# Nanobody replacements at an acidic site on cathepsin X

This site on cathepsin X posed a mixed chemical problem: acidic side chains, which are costly to remove from water without polar partners, lay beside hydrophobic residues on short stretches of strand. A nanobody had to accommodate both.

Target sequence: MNCRRLGKRFSPCGIAATKAFTTYAGGIYNEKTNDDIDHIISVHGWGVDPESSVPYWIGRNSWGTPWGENGWFRIVTSEYKNSSSKYNLKIEEDCVWADPIV

Starting nanobody: DVQLVESGGGVVQPGGSLRLSCVASGYSIIYLIMGWYRQAPGKEREKVAHINLLGVAYYADSAKGRFTISRDESKNTVYLQMNSLRPEDTAAYYCRALSYDYNILYWGQGTLVTVSS

The two are predicted to dock like this:
């Protein structure tokens, strides 16, 4: 299951919350790591940077508004360097796409 | 609160098999990302395998082809079947759970696996 196909407002996803990510202050993040998923965030959407053509996820973290982009972050998708999950903290590996059951 | 209890460790000869069990209590494993980690003496803890919320398994390179992670939702239990064991697999094996609802990481106390002739 992957987060890239969001038909909803947001999706809870696991990430590898590395030491480097704890100091993220903005921009479209990438980090090559083998660390395992240990933290849950929510993916709210995606975009493509118009200058670099880099596709990215838009996420909300739980570390407060001083962190990141006012508590938000942008992070490369698995298409970055054709790398699967090597550069995006494994954000696409463990997501929940739960539709409401009517 | 989630509690994890591992069992099934022991001493086995090279080429042998062991099955580790991790019984979770306090929460259903269908809402937990469950995994197995190990730590050999003098080394850092490393991932062996995990199973996601949909039951899809992921393995470290050292485990592929020899180890199988699985779960039994009715027993709230995650297993690690370890085959073709080698002396390099000697370690303390730890069960880990990541709770989606609470965003909390839980560890078991560990079970010791010794592979020696």
């Amino acid at each position: 299951m992957n987060c890239r196909r969001l038909g909803k407002r947001f999706s809870p996803c696991g990430i590898a919350a590395t030491k480097a990510f704890t100091t993220y202050a903005g921009g479209i993040y990438n980090e090559k790591t083998n660390d395992d998923i240990d933290h849950i965030i929510s993916v709210h959407g995606w975009g493509v940077d118009p200058e670099s053509s880099v596709p990215y996820w838009i996420g909300r973290n739980s570390w407060g508004t001083p962190w990141g982009e006012n508590g938000w972050f942008r992070i490369v998708t698995s298409e970055y360097k054709n790398s699967s999950s090597k550069y995006n903290l494994k954000i696409e590996e463990d997501c929940v796409w739960a539709d409401p059951i009517v | 609160d989630v509690q994890l209890v591992e069992s099934g460790g022991g001493v086995v000869q090279p080429g042998g098999s062991l099955r580790l069990s991790c019984v979770a209590s306090g929460y259903s494993i269908i809402y937990l990302i469950m995994g197995w980690y190990r730590q050999a003496p003098g080394k850092e803890r490393e991932k062996v395998a995990h199973i996601n919320l949909l039951g899809v398994a992921y393995y470290a390179d050292s485990a592929k082809g020899r180890f199988t992670i699985s779960r039994d939702e009715s027993k709230n239990t995650v297993y690690l079947q370890m085959n073709s064991l080698r002396p390099e697999d000697t370690a303390a094996y730890y069960c880990r759970a990541l709770s989606y609802d609470y965003n909390i990481l839980y560890w078991g106390q560990g079970t010791l696996v010794t592979v020696s002739s």

All structures and outcomes described here were predicted by a model and remain unverified by experiment. Numbering runs sequentially along each chain and follows no antibody scheme.

At the start, the binder's Lys47 and Arg96 formed salt bridges with target Asp36, and its CDR2 loop met target Glu93, Asp94 and Val96. CDR3 covered the region around target Ile40. Every replacement was made in the binder, on the running best.

## Leucine 54 to tyrosine, tyrosine 58 to histidine, leucine 105 to arginine

These replacements were expected to lower affinity sharply relative to the starting design. In CDR2, Leu54 had made no steady contact and Tyr58 had rested against target Glu93, while Leu105 in CDR3 had grazed target Asp38. The variant could not be placed reliably, leaving the cause unclear.

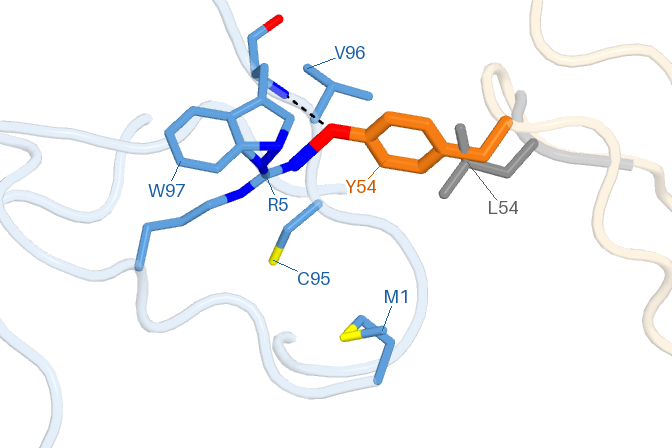
Leucine 54 to tyrosine, with the old side chain gray, the new one orange, and target residues including Cys95, Val96 and Trp97 blue. These views use one predicted model apiece and draw its polar contacts as dashes; the text counts only contacts that most of the models share.

## Tyrosine 58 to arginine

The predicted outcome of tyrosine 58 to arginine was a large gain in binding, making this variant the running best. Arginine still lay against target Glu93, but added a hydrogen bond to its backbone and a salt bridge to target Asp94. Elsewhere, binder Ile33 lost contact with Asp94, and binder Lys47 no longer sat near the like charge of target Lys90. A flexible polar side chain plausibly suited this acidic patch better than a ring.

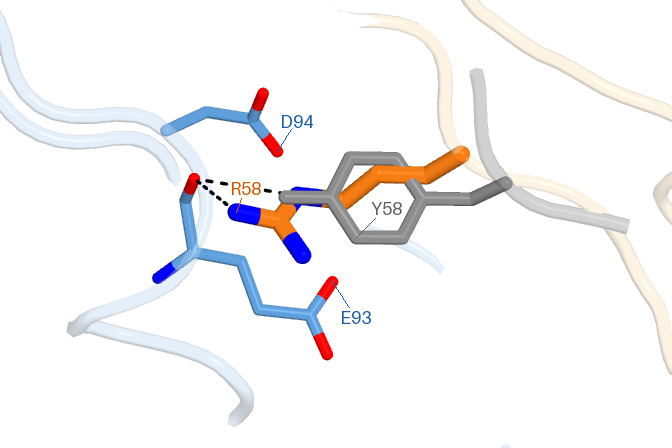
Tyrosine 58 to arginine, beside target Glu93 and Asp94.

## Tyrosine 100 to leucine

Modelled binding deteriorated after tyrosine 100 to leucine. The CDR3 tyrosine had spanned target Pro12, Ile40 and Val96, whereas leucine reached only Ile40. The broad ring probably covered this hydrophobic surface better.

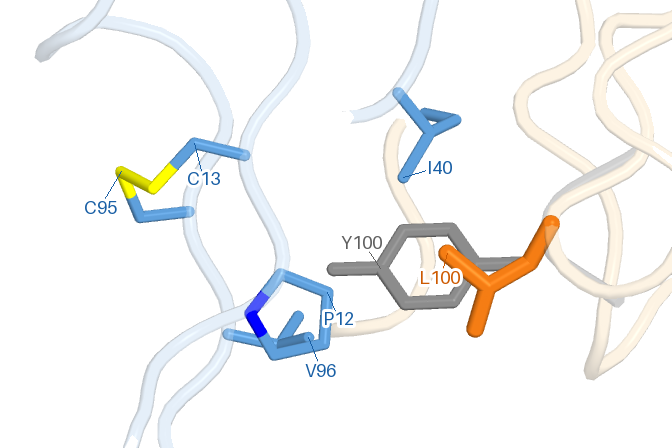
Tyrosine 100 to leucine, with target Pro12, Ile40 and Val96.

## Asparagine 52 to leucine, leucine 53 to threonine, leucine 105 to arginine

On this prediction, the combination would make binding far weaker. In CDR2, Asn52 had hydrogen-bonded to target Asp94 and Leu53 had leaned on target Val96; Leu105 had met target Asp38. Leucine's side chain cannot supply that hydrogen bond, but no dependable bound structure emerged and no single replacement could be blamed.

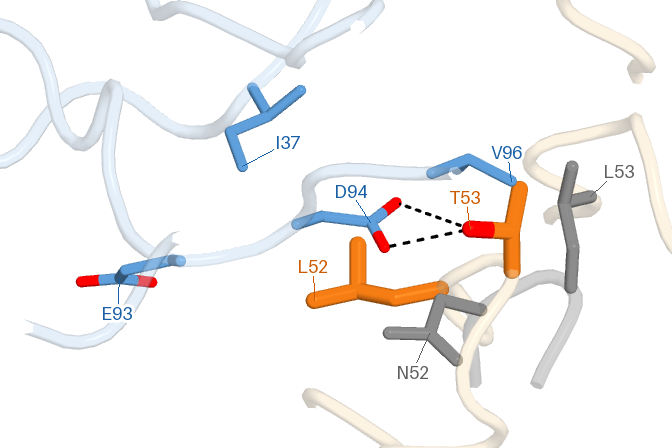
Asparagine 52 to leucine and leucine 53 to threonine, near target Asp94 and Val96.

## Leucine 54 to valine, serine 99 to glycine, tyrosine 100 to threonine

This set was expected to lower affinity greatly. Position 54 traded a glancing contact with target Cys95 for one with Val96, and position 99 in CDR3 lost its light touch on target Ile40. Thr100 kept target Ile40 but gave up Pro12 and Val96, which may have contributed.

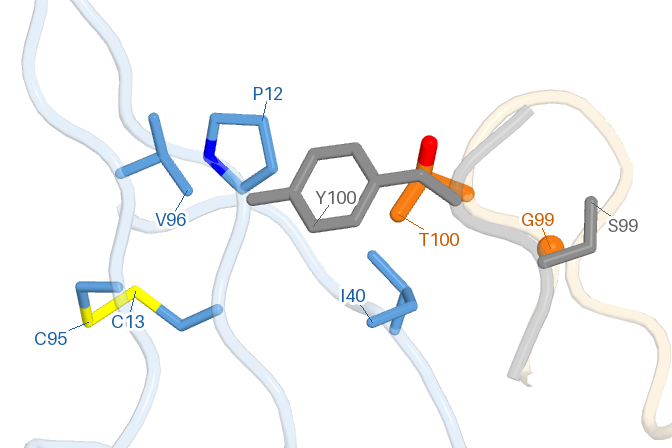
Tyrosine 100 to threonine and serine 99 to glycine, with target Pro12, Ile40 and Val96.

## Leucine 105 to histidine

The computed outcome of leucine 105 to histidine was a large loss of binding. Leucine had sat against target Asp38, and with histidine the model found no convincing placement for the binder. This suggested that a polar ring was a poor substitute for an aliphatic side chain here, even beside an acid.

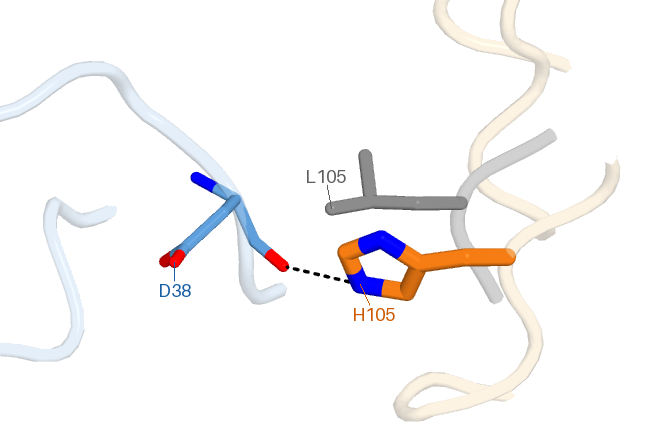
Leucine 105 to histidine, beside target Asp38.

## Leucine 53 to methionine, arginine 58 to tyrosine, tyrosine 100 to leucine

Predicted binding deteriorated steeply after these replacements. Met53 preserved the contact with target Val96, and Leu100 this time retained target Pro12, Ile40 and Val96. Tyr58 kept the packing and backbone hydrogen bond at target Glu93 but lost the salt bridge to Asp94. The result agreed with the earlier single comparisons at positions 58 and 100.

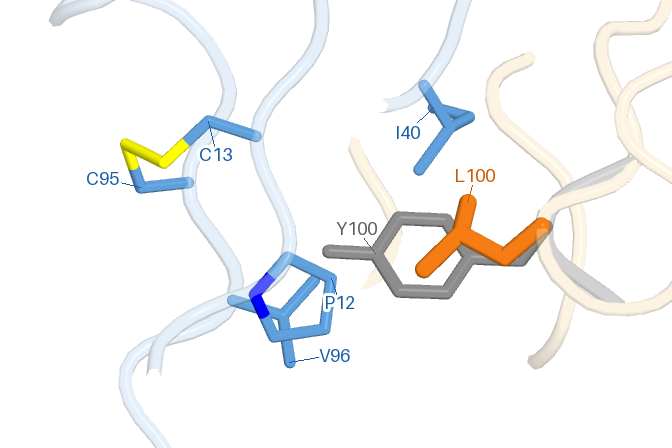
Tyrosine 100 to leucine, among target Pro12, Ile40 and Val96.

## Isoleucine 29 to serine, leucine 53 to methionine, leucine 105 to valine

On this prediction, these replacements would make binding far stronger, and all three joined Arg58 in the running best. Position 29 in CDR1 made no steady contact before or after, Met53 still met target Val96, and Val105 still met target Asp38.

The contacts changed elsewhere. In CDR1, Leu32 gained packing against target Ile40 and Val96, and Ile33 regained target Asp94, while binder Tyr100 left Val96. The benefit may have come from CDR1 settling onto the target, though it could not be assigned to any one replacement.

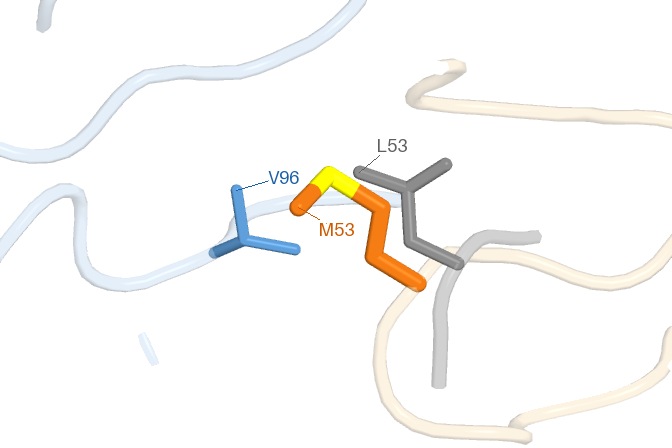
Leucine 53 to methionine, beside target Val96.

## Isoleucine 33 to leucine, leucine 98 to alanine, asparagine 103 to valine

This combination was expected to lower affinity far below that of the new running best. Ile33 had touched target Ile37 and Asp94. In CDR3, Leu98 had covered target Asp38, His39 and Ile40, and Asn103 had hydrogen-bonded to His39 and the Ile40 backbone. The variant's placement was uncertain, but alanine's small size and valine's lack of a polar group were plausible causes.

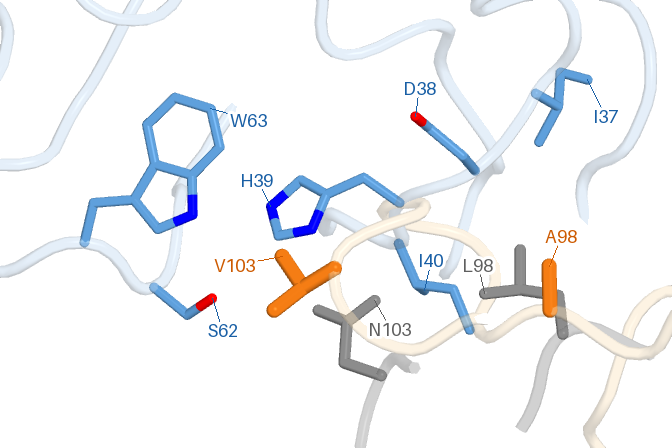
Asparagine 103 to valine and leucine 98 to alanine, overlaid on the earlier design's pose, with target Asp38, His39 and Ile40.

## Arginine 58 to lysine

The predicted outcome of arginine 58 to lysine was no real change in binding, so arginine stayed. Lysine kept the backbone hydrogen bond to target Glu93 and moved the salt bridge from target Asp94 to Glu93, while binder His50 stopped packing against Asp94. The site apparently accepted either arrangement.

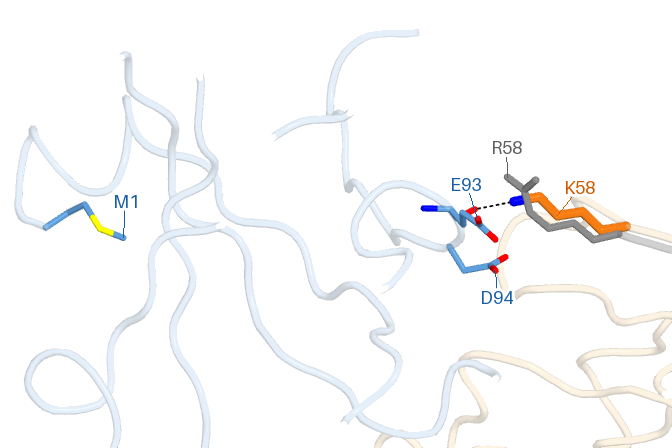
Arginine 58 to lysine, with target Glu93 and Asp94.

## Valine 105 to phenylalanine

Computed binding deteriorated after valine 105 to phenylalanine. Both residues lay against target Asp38, so the contacts did not explain the loss. Together with the histidine result, it suggested that rings fitted this position poorly.

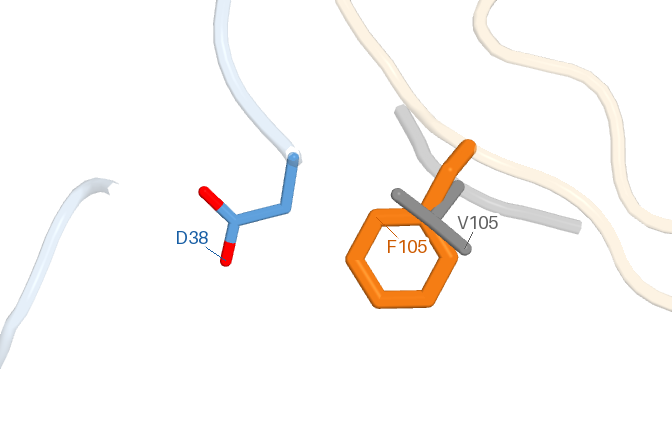
Valine 105 to phenylalanine, beside target Asp38.

## Isoleucine 33 to leucine

On this prediction, isoleucine 33 to leucine would make binding little different, and it was not carried forward. Both isomers contacted target Ile37 and Asp94, so their branching seemed unimportant.

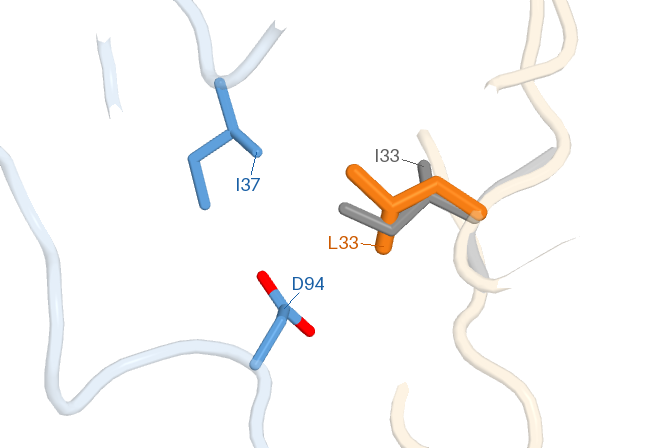
Isoleucine 33 to leucine, with target Ile37 and Asp94.

## Isoleucine 33 to threonine, serine 99 to tyrosine, tyrosine 100 to arginine

These replacements were expected to lower affinity severely. Thr33 kept target Asp94 but lost Ile37, and Tyr99, like serine, only brushed target Ile40. Arg100 retained target Pro12 and Ile40, while binder Arg58 lost its salt bridge to Asp94. Reduced packing and a charge on a hydrophobic surface may both have been costly.

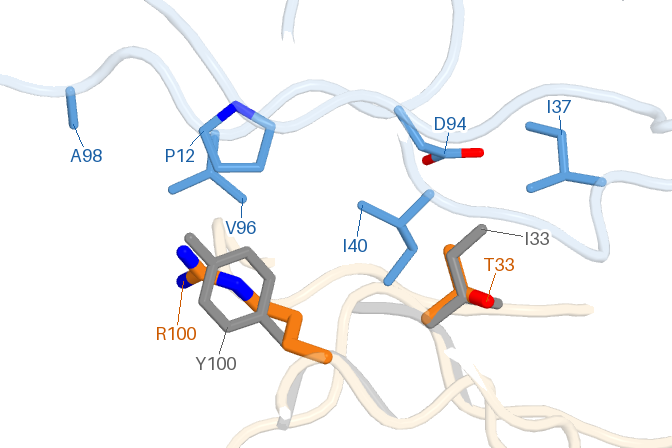
Tyrosine 100 to arginine and isoleucine 33 to threonine, with target Pro12, Ile37, Ile40 and Asp94.

## Arginine 58 to asparagine

The modelled outcome of arginine 58 to asparagine was no real change in binding, and arginine was retained. Asparagine only skimmed target Glu93, giving up the backbone hydrogen bond and the salt bridge to target Asp94. Those bonds therefore seemed dispensable in this background, and the earlier gain may have owed something to removing tyrosine.

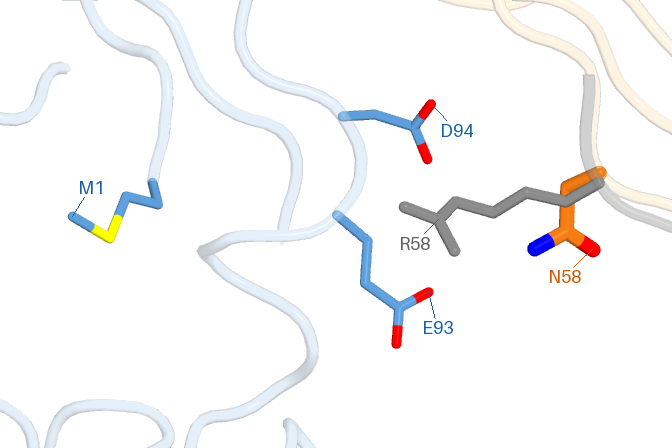
Arginine 58 to asparagine, near target Glu93 and Asp94.

## Leucine 32 to isoleucine, arginine 58 to alanine, leucine 98 to tyrosine

Predicted binding deteriorated greatly after this combination. Leu32 had bridged target Ile40 and Val96, Arg58 had engaged target Glu93 and Asp94, and Leu98 had lain along target Asp38 to Ile40. Reshaping the side chains around Ile40 may have spoiled the fit, but there was no trustworthy complex to show it.

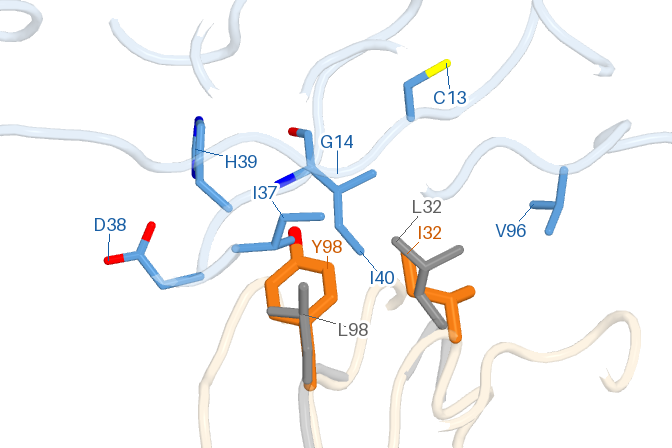
Leucine 32 to isoleucine and leucine 98 to tyrosine, overlaid on the earlier design's pose, with target Asp38, His39, Ile40 and Val96.

## Leucine 32 to phenylalanine, methionine 53 to alanine, valine 105 to isoleucine

On this prediction, these replacements would make binding weaker. Phe32 lost leucine's hold on target Ile40 and Val96, Ala53 scarcely reached Val96, and Ile105 remained against target Asp38. Binder Arg58 and Arg96 gained salt bridges to target Glu93 and Asp36 respectively, and binder Tyr100 gained a hydrogen bond to the Asp94 backbone. These polar additions apparently did not offset the lost packing.

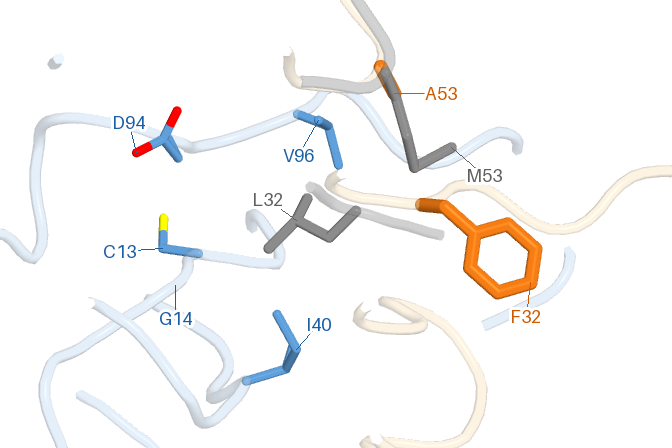
Leucine 32 to phenylalanine and methionine 53 to alanine, with target Ile40 and Val96.

## The overall best and what the predictions favored

The best design combined isoleucine 29 to serine, leucine 53 to methionine, tyrosine 58 to arginine and leucine 105 to valine. Its interface was modelled with confidence, and its predicted binding was far stronger than at the start.

Final nanobody: DVQLVESGGGVVQPGGSLRLSCVASGYSSIYLIMGWYRQAPGKEREKVAHINMLGVARYADSAKGRFTISRDESKNTVYLQMNSLRPEDTAAYYCRALSYDYNIVYWGQGTLVTVSS

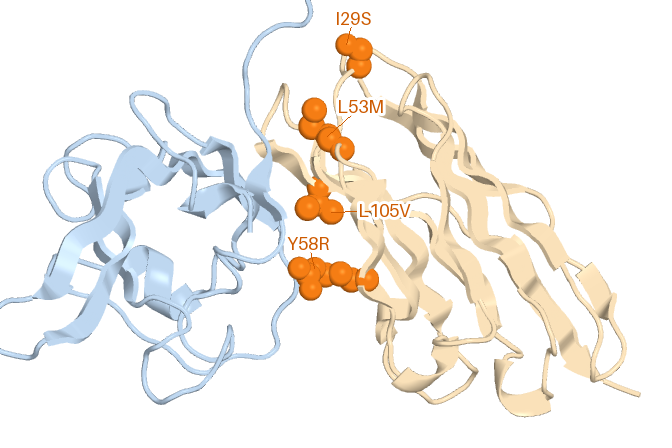
The final complex, with the target pale blue, the binder pale orange, and side chains that differ from the start as orange spheres.

The predictions favored hydrophobic cover over target Pro12, Ile37, Ile40 and Val96. The binder supplied it through Leu32, Met53, Leu54, Leu98, isoleucine or leucine at 33, and tyrosine in preference to leucine at 100. Around these, binder His50 and Asn52 hydrogen-bonded to target Asp94, Tyr37 to target Asp36, Arg96 to the target Ile37 backbone, and Asn103 to target His39 and the Ile40 backbone. Only positions 33, 58, 100 and 105 were tested alone, so the other preferences were less certain.

At binder position 58, the predictions favored arginine, lysine or asparagine, with no clear need for a charge. At 105 they favored a compact aliphatic residue such as valine or leucine. They argued against rings at either position, and against trading hydrophobic packing for extra salt bridges.